Q: The target is a eukaryotic E2 ubiquitin-conjugating enzyme: MSTPARRRLMRDFKRLQEDPPTGVSGAPSENNIMLWNAVIFGPVGTPFEDGTFKLVIEFSEEYPNKPPTVRFISKMFHPNVYADGSICLDILQNRWSPTYDVSSILTSIQSLLDEPNPNSPANSQAAQLYQENKREYEKRVSAIVEQSWVDS

The starting minibinder is: PVTERMIIRVLKLLEKYLRRIIEIIENAGDMDEEEFEEKISKQADNFKVMALALESLLRQLKEEERKKKKQ

In silico complex, binder last:
């Protein structure tokens, strides 16, 4: 049975296939269209460059009226990413709009890697280093970039 | 811009997922049907999303080369 959420997700996947944004990829799992795997490449010219970060996206039947849940599976070190991989990003919470789709969600998360929001820390160590010791911040980020190449 | 490093890393990840799939199939006799299907499905999902990422990178690389020739 096709539901409105499932029909919308098929359109989101078609858009990703036809007009993929640079450095992001996403697809439904084979067994569940409501569960997606995604990849975000760290933007060139940022500390995350060359990082190959895996995410999981879980949708409800209320999508797109409610946001999906998005988590990094890859180990992450970023001011706005919690230890469990969940993401502190307004469009995934109080600023969600039904007009956002999987493509815009992934590109927004990719942009967050380069533009941390210091006023919404989910990782206090990362937030502190980002503001007070960029050298050490970049060293810690470099470590998780290398980890992204080994196991996802 | 798309770099050779990005493409090579994606190719290495694809190779890793493929090797895991082969290993799961070779060890199928040690698993029940549910465990086998779960392990295969996980690696197939990994391969699928990474293969789509590769296709996107190669398409963008071709487009970047086309624009460079027009200059």
């Amino acid at each position: 049975m096709s539901t409105p959420a499932r029909r919308r997700l098929m359109r989101d996947f078609k858009r990703l296939q036809e007009d993929p944004p640079t450095g992001v990829s996403g697809a439904p799992s084979e067994n569940n269209i409501m569960l997606w795997n995604a990849v975000i490449f760290g933007p060139v010219g940022t500390p995350f460059e060359d990082g190959t970060f895996k995410l999981v996206i879980e949708f409800s039947e209320e999508y797109p009226n409610k946001p999906p849940t998005v988590r990094f599976i890859s180990k992450m070190f970023h001011p706005n990413v919690y230890a469990d991989g969940s993401i502190c990003l307004d469009i995934l919470q109080n600023r969600w709009s039904p007009t956002y789709d999987v493509s815009s969600i992934l590109t927004s998360i990719q942009s967050l890697l380069d533009e941390p929001n210091p006023n919404s820390p989910a990782n206090s160590q990362a937030a502190q280093l980002y503001q007070e010791n960029k050298r050490e911040y970049e060293k810690r980020v470099s470590a998780i970039v290398e980890q992204s190449w080994v196991d996802s | 811009p798309v770099t050779e490093r990005m493409i090579i890393r994606v190719l290495k990840l694809l190779e890793k997922y493929l090797r895991r799939i082969i290993e799961i199939i070779e060890n199928a006799g040690d698993m029940d049907e549910e465990e086998f299907e779960e392990k295969i499905s996980k690696q197939a999902d990994n391969f699928k999303v990474m293969a789509l990422a590769l296709e996107s990178l190669l398409r963008q690389l071709k487009e970047e080369e086309r624009k460079k020739k027009k200059q």

A: Every structure and binding effect here is computed, with nothing measured experimentally.

Q: Lys16, in the binder's first helix, hydrogen-bonds to the backbone of target Val150. Is Lys16Tyr predicted to help or harm binding?

A: Neither, really. The tyrosine rests against target Asp151 instead, perhaps trading one modest contact for another. The starting design remains the parent, the best design so far, on which each step builds.

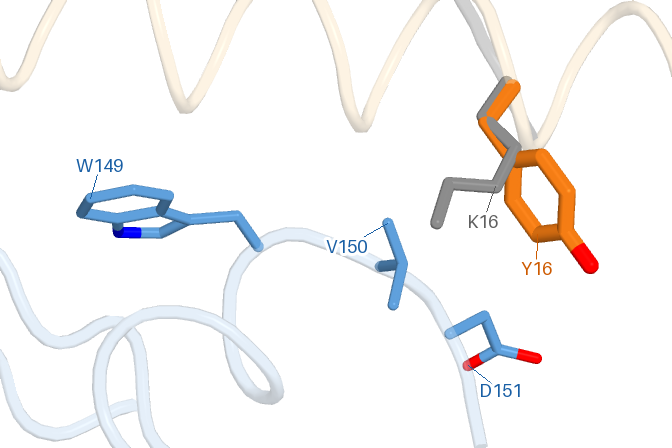
Lys16Tyr beside target Trp149, Val150 and Asp151, with the old side chain gray, the new one orange and target residues blue. In every panel, a dashed line is a polar contact in that particular model; the text follows the consensus of the predictions, so the two can differ.

Q: Binder Leu13, on the same helix, touches target Thr52. If the parent acquires Leu13Phe, which way is binding expected to move?

A: Upward, most likely. Phenylalanine keeps Thr52 and also reaches target Trp149 and Asp151, so the larger ring probably covers surface that leucine leaves open. This becomes the parent.

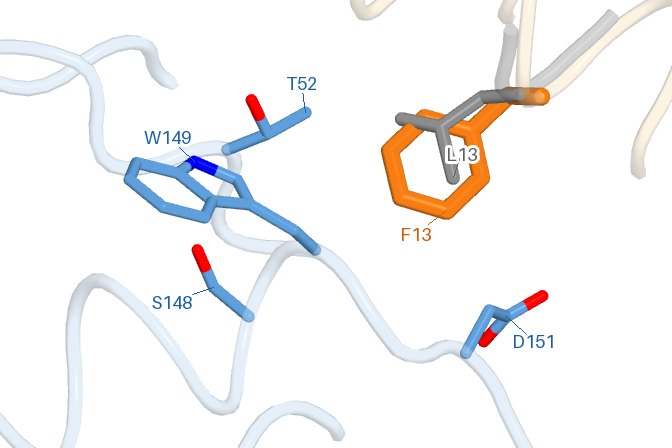
Leu13Phe with target Thr52, Ser148, Trp149 and Asp151.

Q: Binder Lys16 now only grazes target Trp149, Val150 and Asp151. Does Lys16His compromise predicted recognition?

A: No, recognition is unaffected. Histidine finds no lasting contact, suggesting that lysine contributes little here. The parent stays.

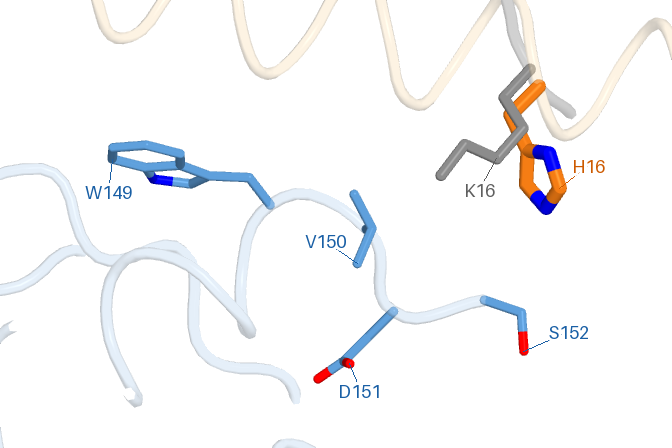
Lys16His near target Trp149, Val150, Asp151 and Ser152.

Q: Lys16Gly/Asn46Asp removes that lysine's side chain and changes a second-helix residue that skims target Lys54. Is the predicted effect beneficial, detrimental or neutral?

A: Neutral, so neither edit is kept. Binder Gly16 has no steady contact, while Asp46 forms a salt bridge with target Lys54. The cost of stripping water from the charges may offset their attraction.

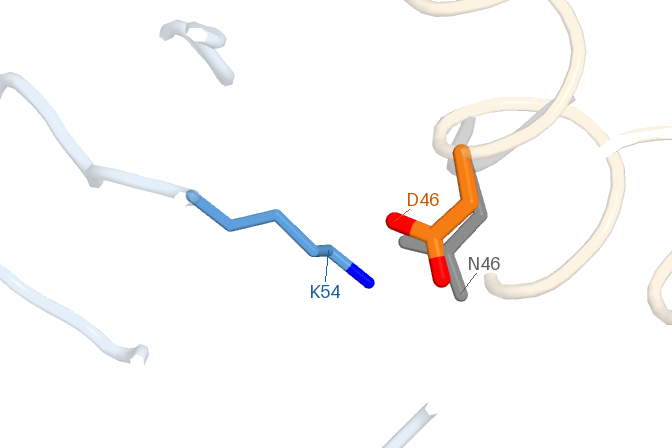
Asn46Asp with target Lys54.

Q: Binder Arg59, in the second helix, touches target Pro20 and hydrogen-bonds to the backbone of target Gln17. Should I prioritize Lys16Met/Arg59Phe, which also replaces the lightly engaged lysine?

A: There is no particular reason to; predicted binding is unchanged and the parent stays. Binder Met16 meets target Asp151, while Phe59 loses the arginine's contacts. Those may be dispensable, or the edits may offset each other.

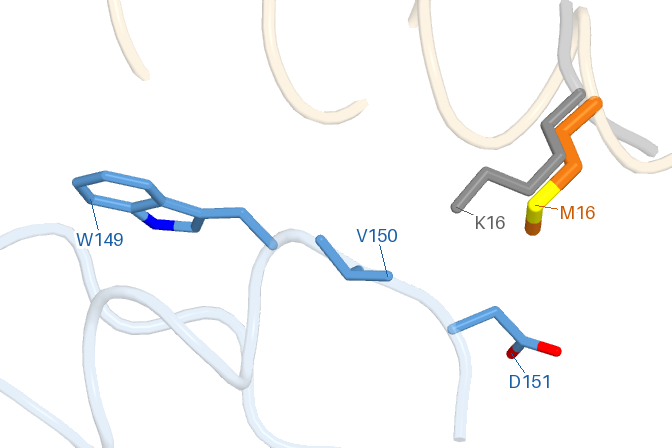
Lys16Met near target Trp149, Val150 and Asp151.

Q: Binder Val49, in the second helix, nestles among target Ser25, Gly26, Asn37, Ala38 and Val39, with a backbone hydrogen bond to Ser25. What is the predicted consequence of Val49Thr?

A: Reduced binding, so it is dropped. Threonine keeps the hydrogen bond but fits closely against only Asn37 and Ala38. It resembles valine in shape, with a hydroxyl replacing a methyl, so this patch of the target's strands probably prefers a nonpolar group.

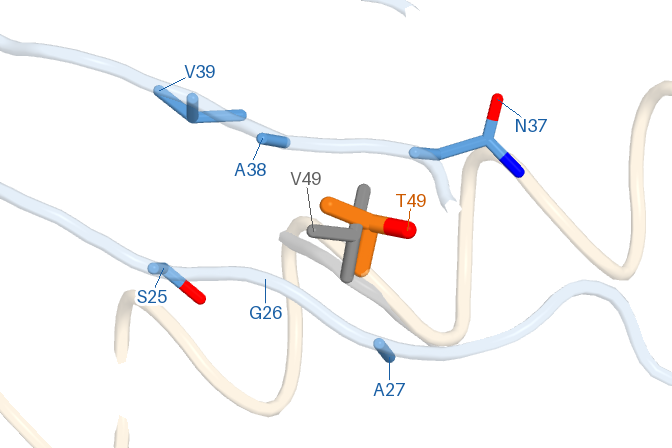
Val49Thr among target Ser25, Gly26, Ala27, Asn37, Ala38 and Val39.

Q: On the binder's second helix, Met50 touches target Val39 and Ser56 touches target Pro20. Does Met50Phe/Ser56Asn help or harm in the predictions?

A: It helps, and becomes the parent. Binder Phe50 spans target Val39, Thr52 and Lys54. Binder Asn56 keeps Pro20 and hydrogen-bonds to target Ser25, which loses its bonds to the backbone at binder Val49 and Ala53. Broader coverage by the ring or the amide's longer reach could explain the gain, but neither edit appears alone.

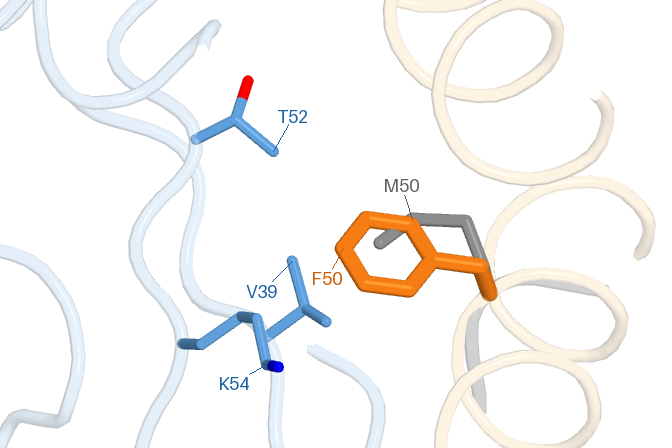
Met50Phe with target Val39, Thr52 and Lys54.

Q: Binder Phe13 lies against target Thr52, Trp149 and Asp151. Where would Phe13Asn send predicted binding?

A: Downward, most likely, so phenylalanine stays. Asparagine just brushes Thr52, and nearby binder Tyr17 loses its hold on Asp151. Together with the leucine comparison, this suggests the site rewards a large nonpolar surface.

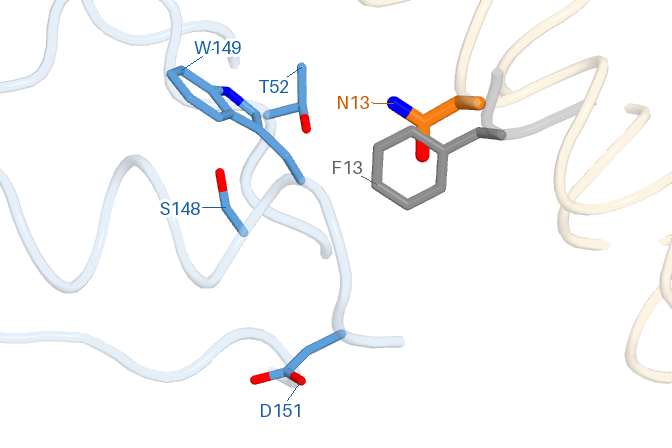
Phe13Asn with target Thr52, Ser148, Trp149 and Asp151.

Q: Binder Arg20, on the first helix, forms a salt bridge with target Asp151. Binder Asp45, on the second, hydrogen-bonds to target Ser29 and the backbone of Glu30. Is Arg20Lys/Asp45Phe expected to compromise recognition?

A: Yes, and the parent stays. Binder Lys20 only grazes target Ser152, and binder Phe13 and Tyr17 also lose Asp151. Binder Phe45 meets target Pro28, Ser29, Leu35, Trp36 and Asn37 but cannot make the aspartate's hydrogen bonds. The new packing apparently fails to repay the lost polar contacts, though either edit could be responsible.

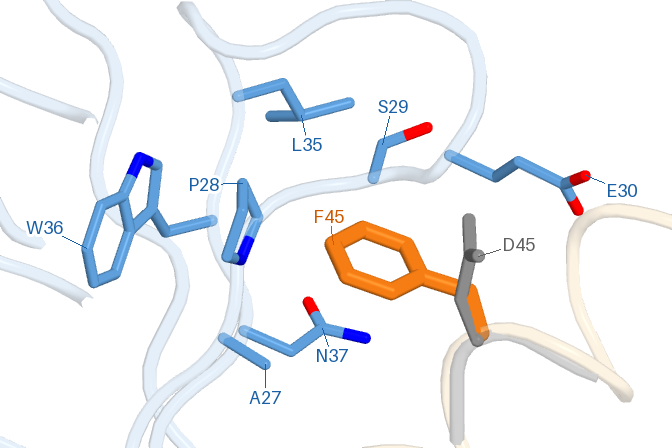
Asp45Phe with target Ala27, Pro28, Ser29, Glu30, Leu35, Trp36 and Asn37.

Q: Binder Arg59 still contacts target Gln17 and Pro20, while its neighbor Gln60 touches target Thr22 and hydrogen-bonds to the Pro20 backbone. Which label fits the prediction for Arg59Tyr/Gln60His?

A: Neutral, and the pair is not kept. Binder Tyr59 retains Pro20 but gives up the bond to Gln17, and His60 reproduces the glutamine's contacts. This loop of the target seems to accept several side chains.

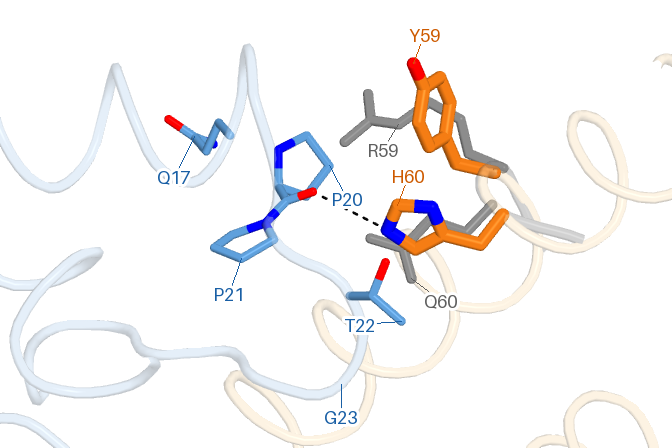
Arg59Tyr/Gln60His by target Gln17, Pro20, Pro21, Thr22 and Gly23.

Q: Binder Lys48, in the second helix, touches target Ala27, hydrogen-bonds to the Pro28 backbone and forms a salt bridge with Glu30. Is Lys48Arg/Gln60Asn, which also shortens the glutamine by target Pro20 and Thr22, worth prioritizing?

A: Not particularly; computed binding holds level and the parent stays. Binder Arg48 keeps only the bond to Pro28, and Asn60 keeps only Thr22. The lost contacts may count for little.

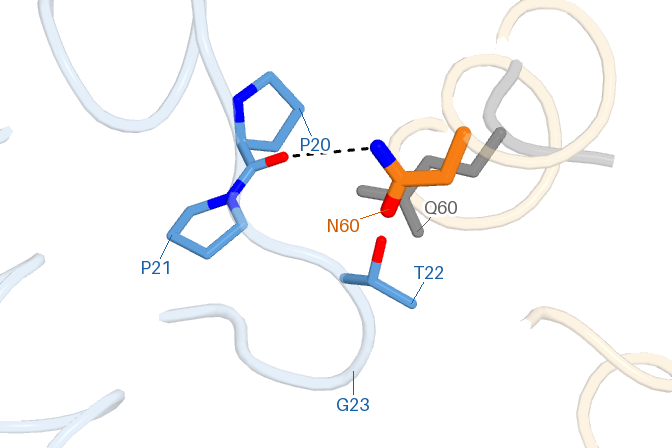
Gln60Asn by target Pro20, Pro21, Thr22 and Gly23.

Q: Binder Val10, in the first helix, sits against target Phe41, and Gln60 still meets target Pro20 and Thr22. How would you summarize the prediction for Val10Ala/Gln60His?

A: Enhanced binding, making this the parent. Binder Ala10 hardly reaches Phe41, while His60 keeps the glutamine's contacts and also leans on Pro20. Histidine brings no gain alongside Arg59Tyr, so it cannot simply take the credit. The smaller alanine might let the helices settle better, but the contacts leave the cause open.

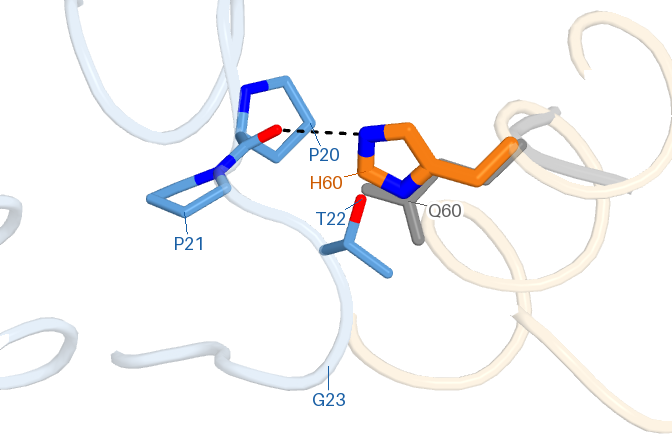
Gln60His by target Pro20, Pro21, Thr22 and Gly23.

Q: Pro1, at the binder's tip, touches target Val44. Is Pro1Leu predicted to help or harm?

A: Neither, so proline stays. Leucine makes the same contact, and either nonpolar side chain seems adequate.

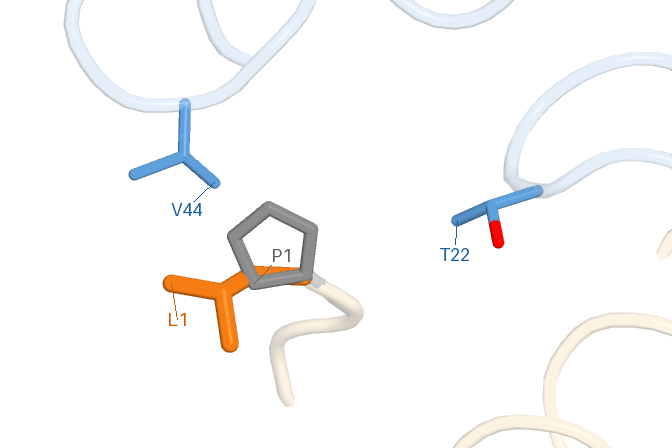
Pro1Leu near target Thr22 and Val44.

Q: Binder Arg9, in the first helix, lies against target Trp149, and Lys48 retains target Ala27, Pro28 and Glu30. With Arg9Ile/Lys48Phe, which way would modelled binding move?

A: Probably nowhere, and the parent stays. Binder Ile9 touches target Thr52 and Trp149, and Phe48 touches Ala27 and the target's own Phe13. The salt bridges to target Glu30 and Asp151 disappear, so nonpolar gains may balance polar losses.

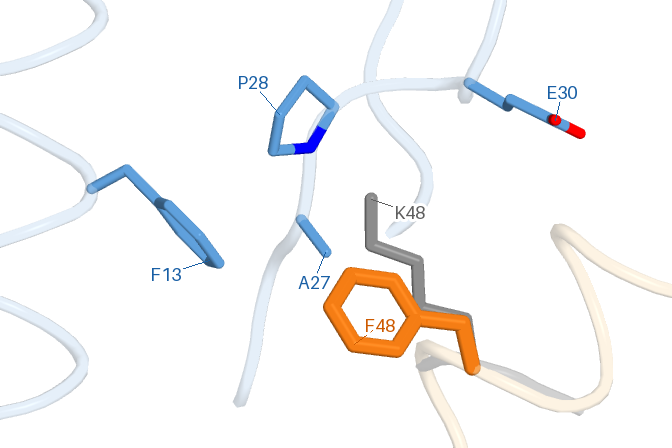
Lys48Phe with target Phe13, Ala27, Pro28 and Glu30.

Q: Does Pro1Met, replacing the proline against target Val44, compromise predicted recognition?

A: No, it is unaffected, and proline stays. Methionine only skims target Thr22 and Val44, suggesting that little depends on the binder's tip.

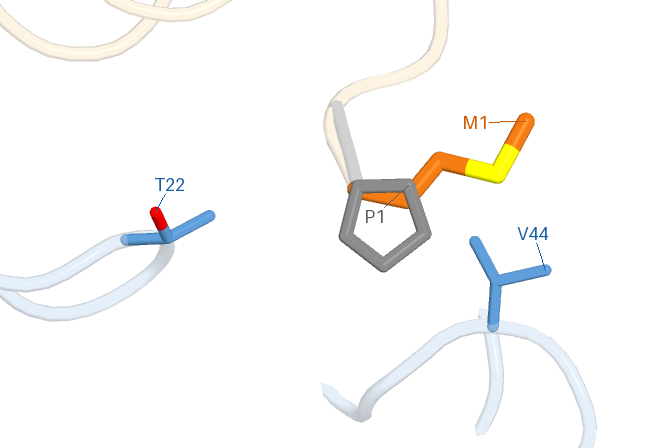
Pro1Met near target Thr22 and Val44.

Q: Asp30, in the binder's first helix, has no stable contact with the target. Is Asp30Lys predicted to be beneficial, detrimental or neutral?

A: Neutral, and it is not kept. Lysine makes no contact either, so the reversed charge is probably too distant to matter.

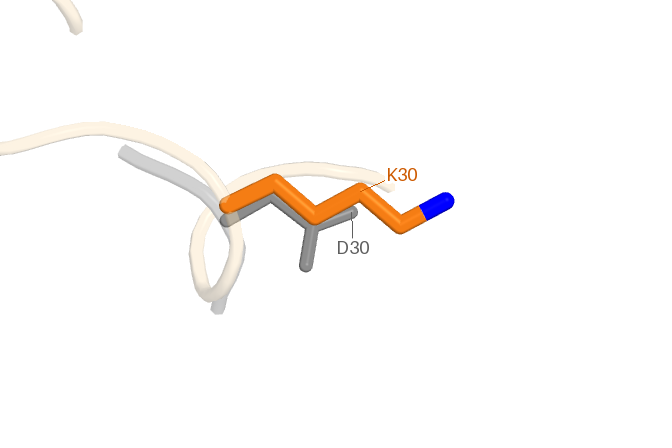
Asp30Lys, with no target residue close enough to be drawn.

Q: Neither Glu4 in the binder's first helix nor Ala44 in its second touches the target steadily. Should I prioritize Glu4Asp/Ala44Arg?

A: There is no particular reason to; expected binding is unchanged and the parent stays. Binder Asp4 remains free. Arg44 forms a salt bridge with target Glu30 while binder Lys48 loses its own, apparently just swapping the glutamate's partner.

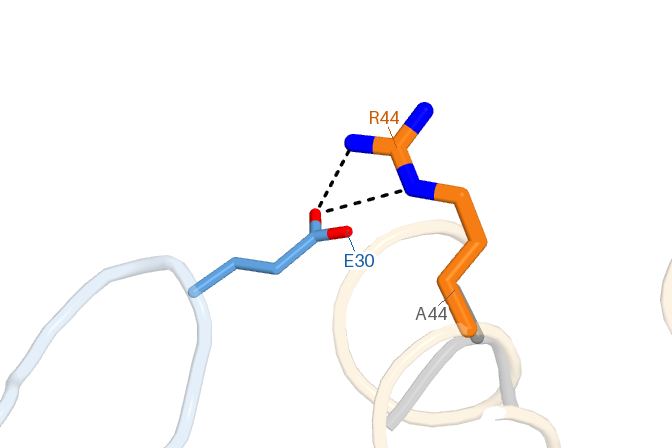
Ala44Arg with target Glu30.

Q: Which design is best overall?

A: The one carrying Val10Ala/Leu13Phe/Met50Phe/Ser56Asn/Gln60His. It is predicted to bind far better than the start, with a confidently modelled interface.

Its sequence is: PVTERMIIRALKFLEKYLRRIIEIIENAGDMDEEEFEEKISKQADNFKVFALALENLLRHLKEEERKKKKQ

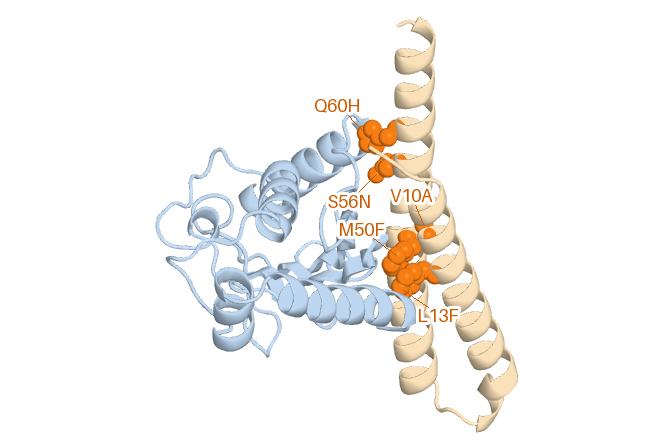
The final complex, with the target pale blue, the binder pale orange and side chains that differ from the start as orange spheres.

Q: What does this target want from a binder?

A: The predictions favor nonpolar coverage of its strands and the nearby Trp149. The clearest evidence is for a large aromatic ring at binder position 13, against target Thr52 and Trp149, and for nonpolar valine at binder position 49, against target Gly26, Asn37, Ala38 and Val39. Binder Met6 and Leu57 cover target Phe41 but are never varied.

Other preferences come from paired edits. The predictions favor binder Phe50 across target Val39, Thr52 and Lys54, together with an Asn56 amide reaching target Ser25. They also favor a small binder Ala10 together with His60 against target Pro20 and Thr22.

They argue against the polar replacements tried at binder positions 13 and 49, and against jointly giving up binder Arg20's salt bridge to target Asp151 and binder Asp45's hydrogen bonding to the loop around target Glu30. Binder positions 1, 16 and 30 appear tolerant, and the new salt bridges from positions 44 and 46 come with no predicted gain.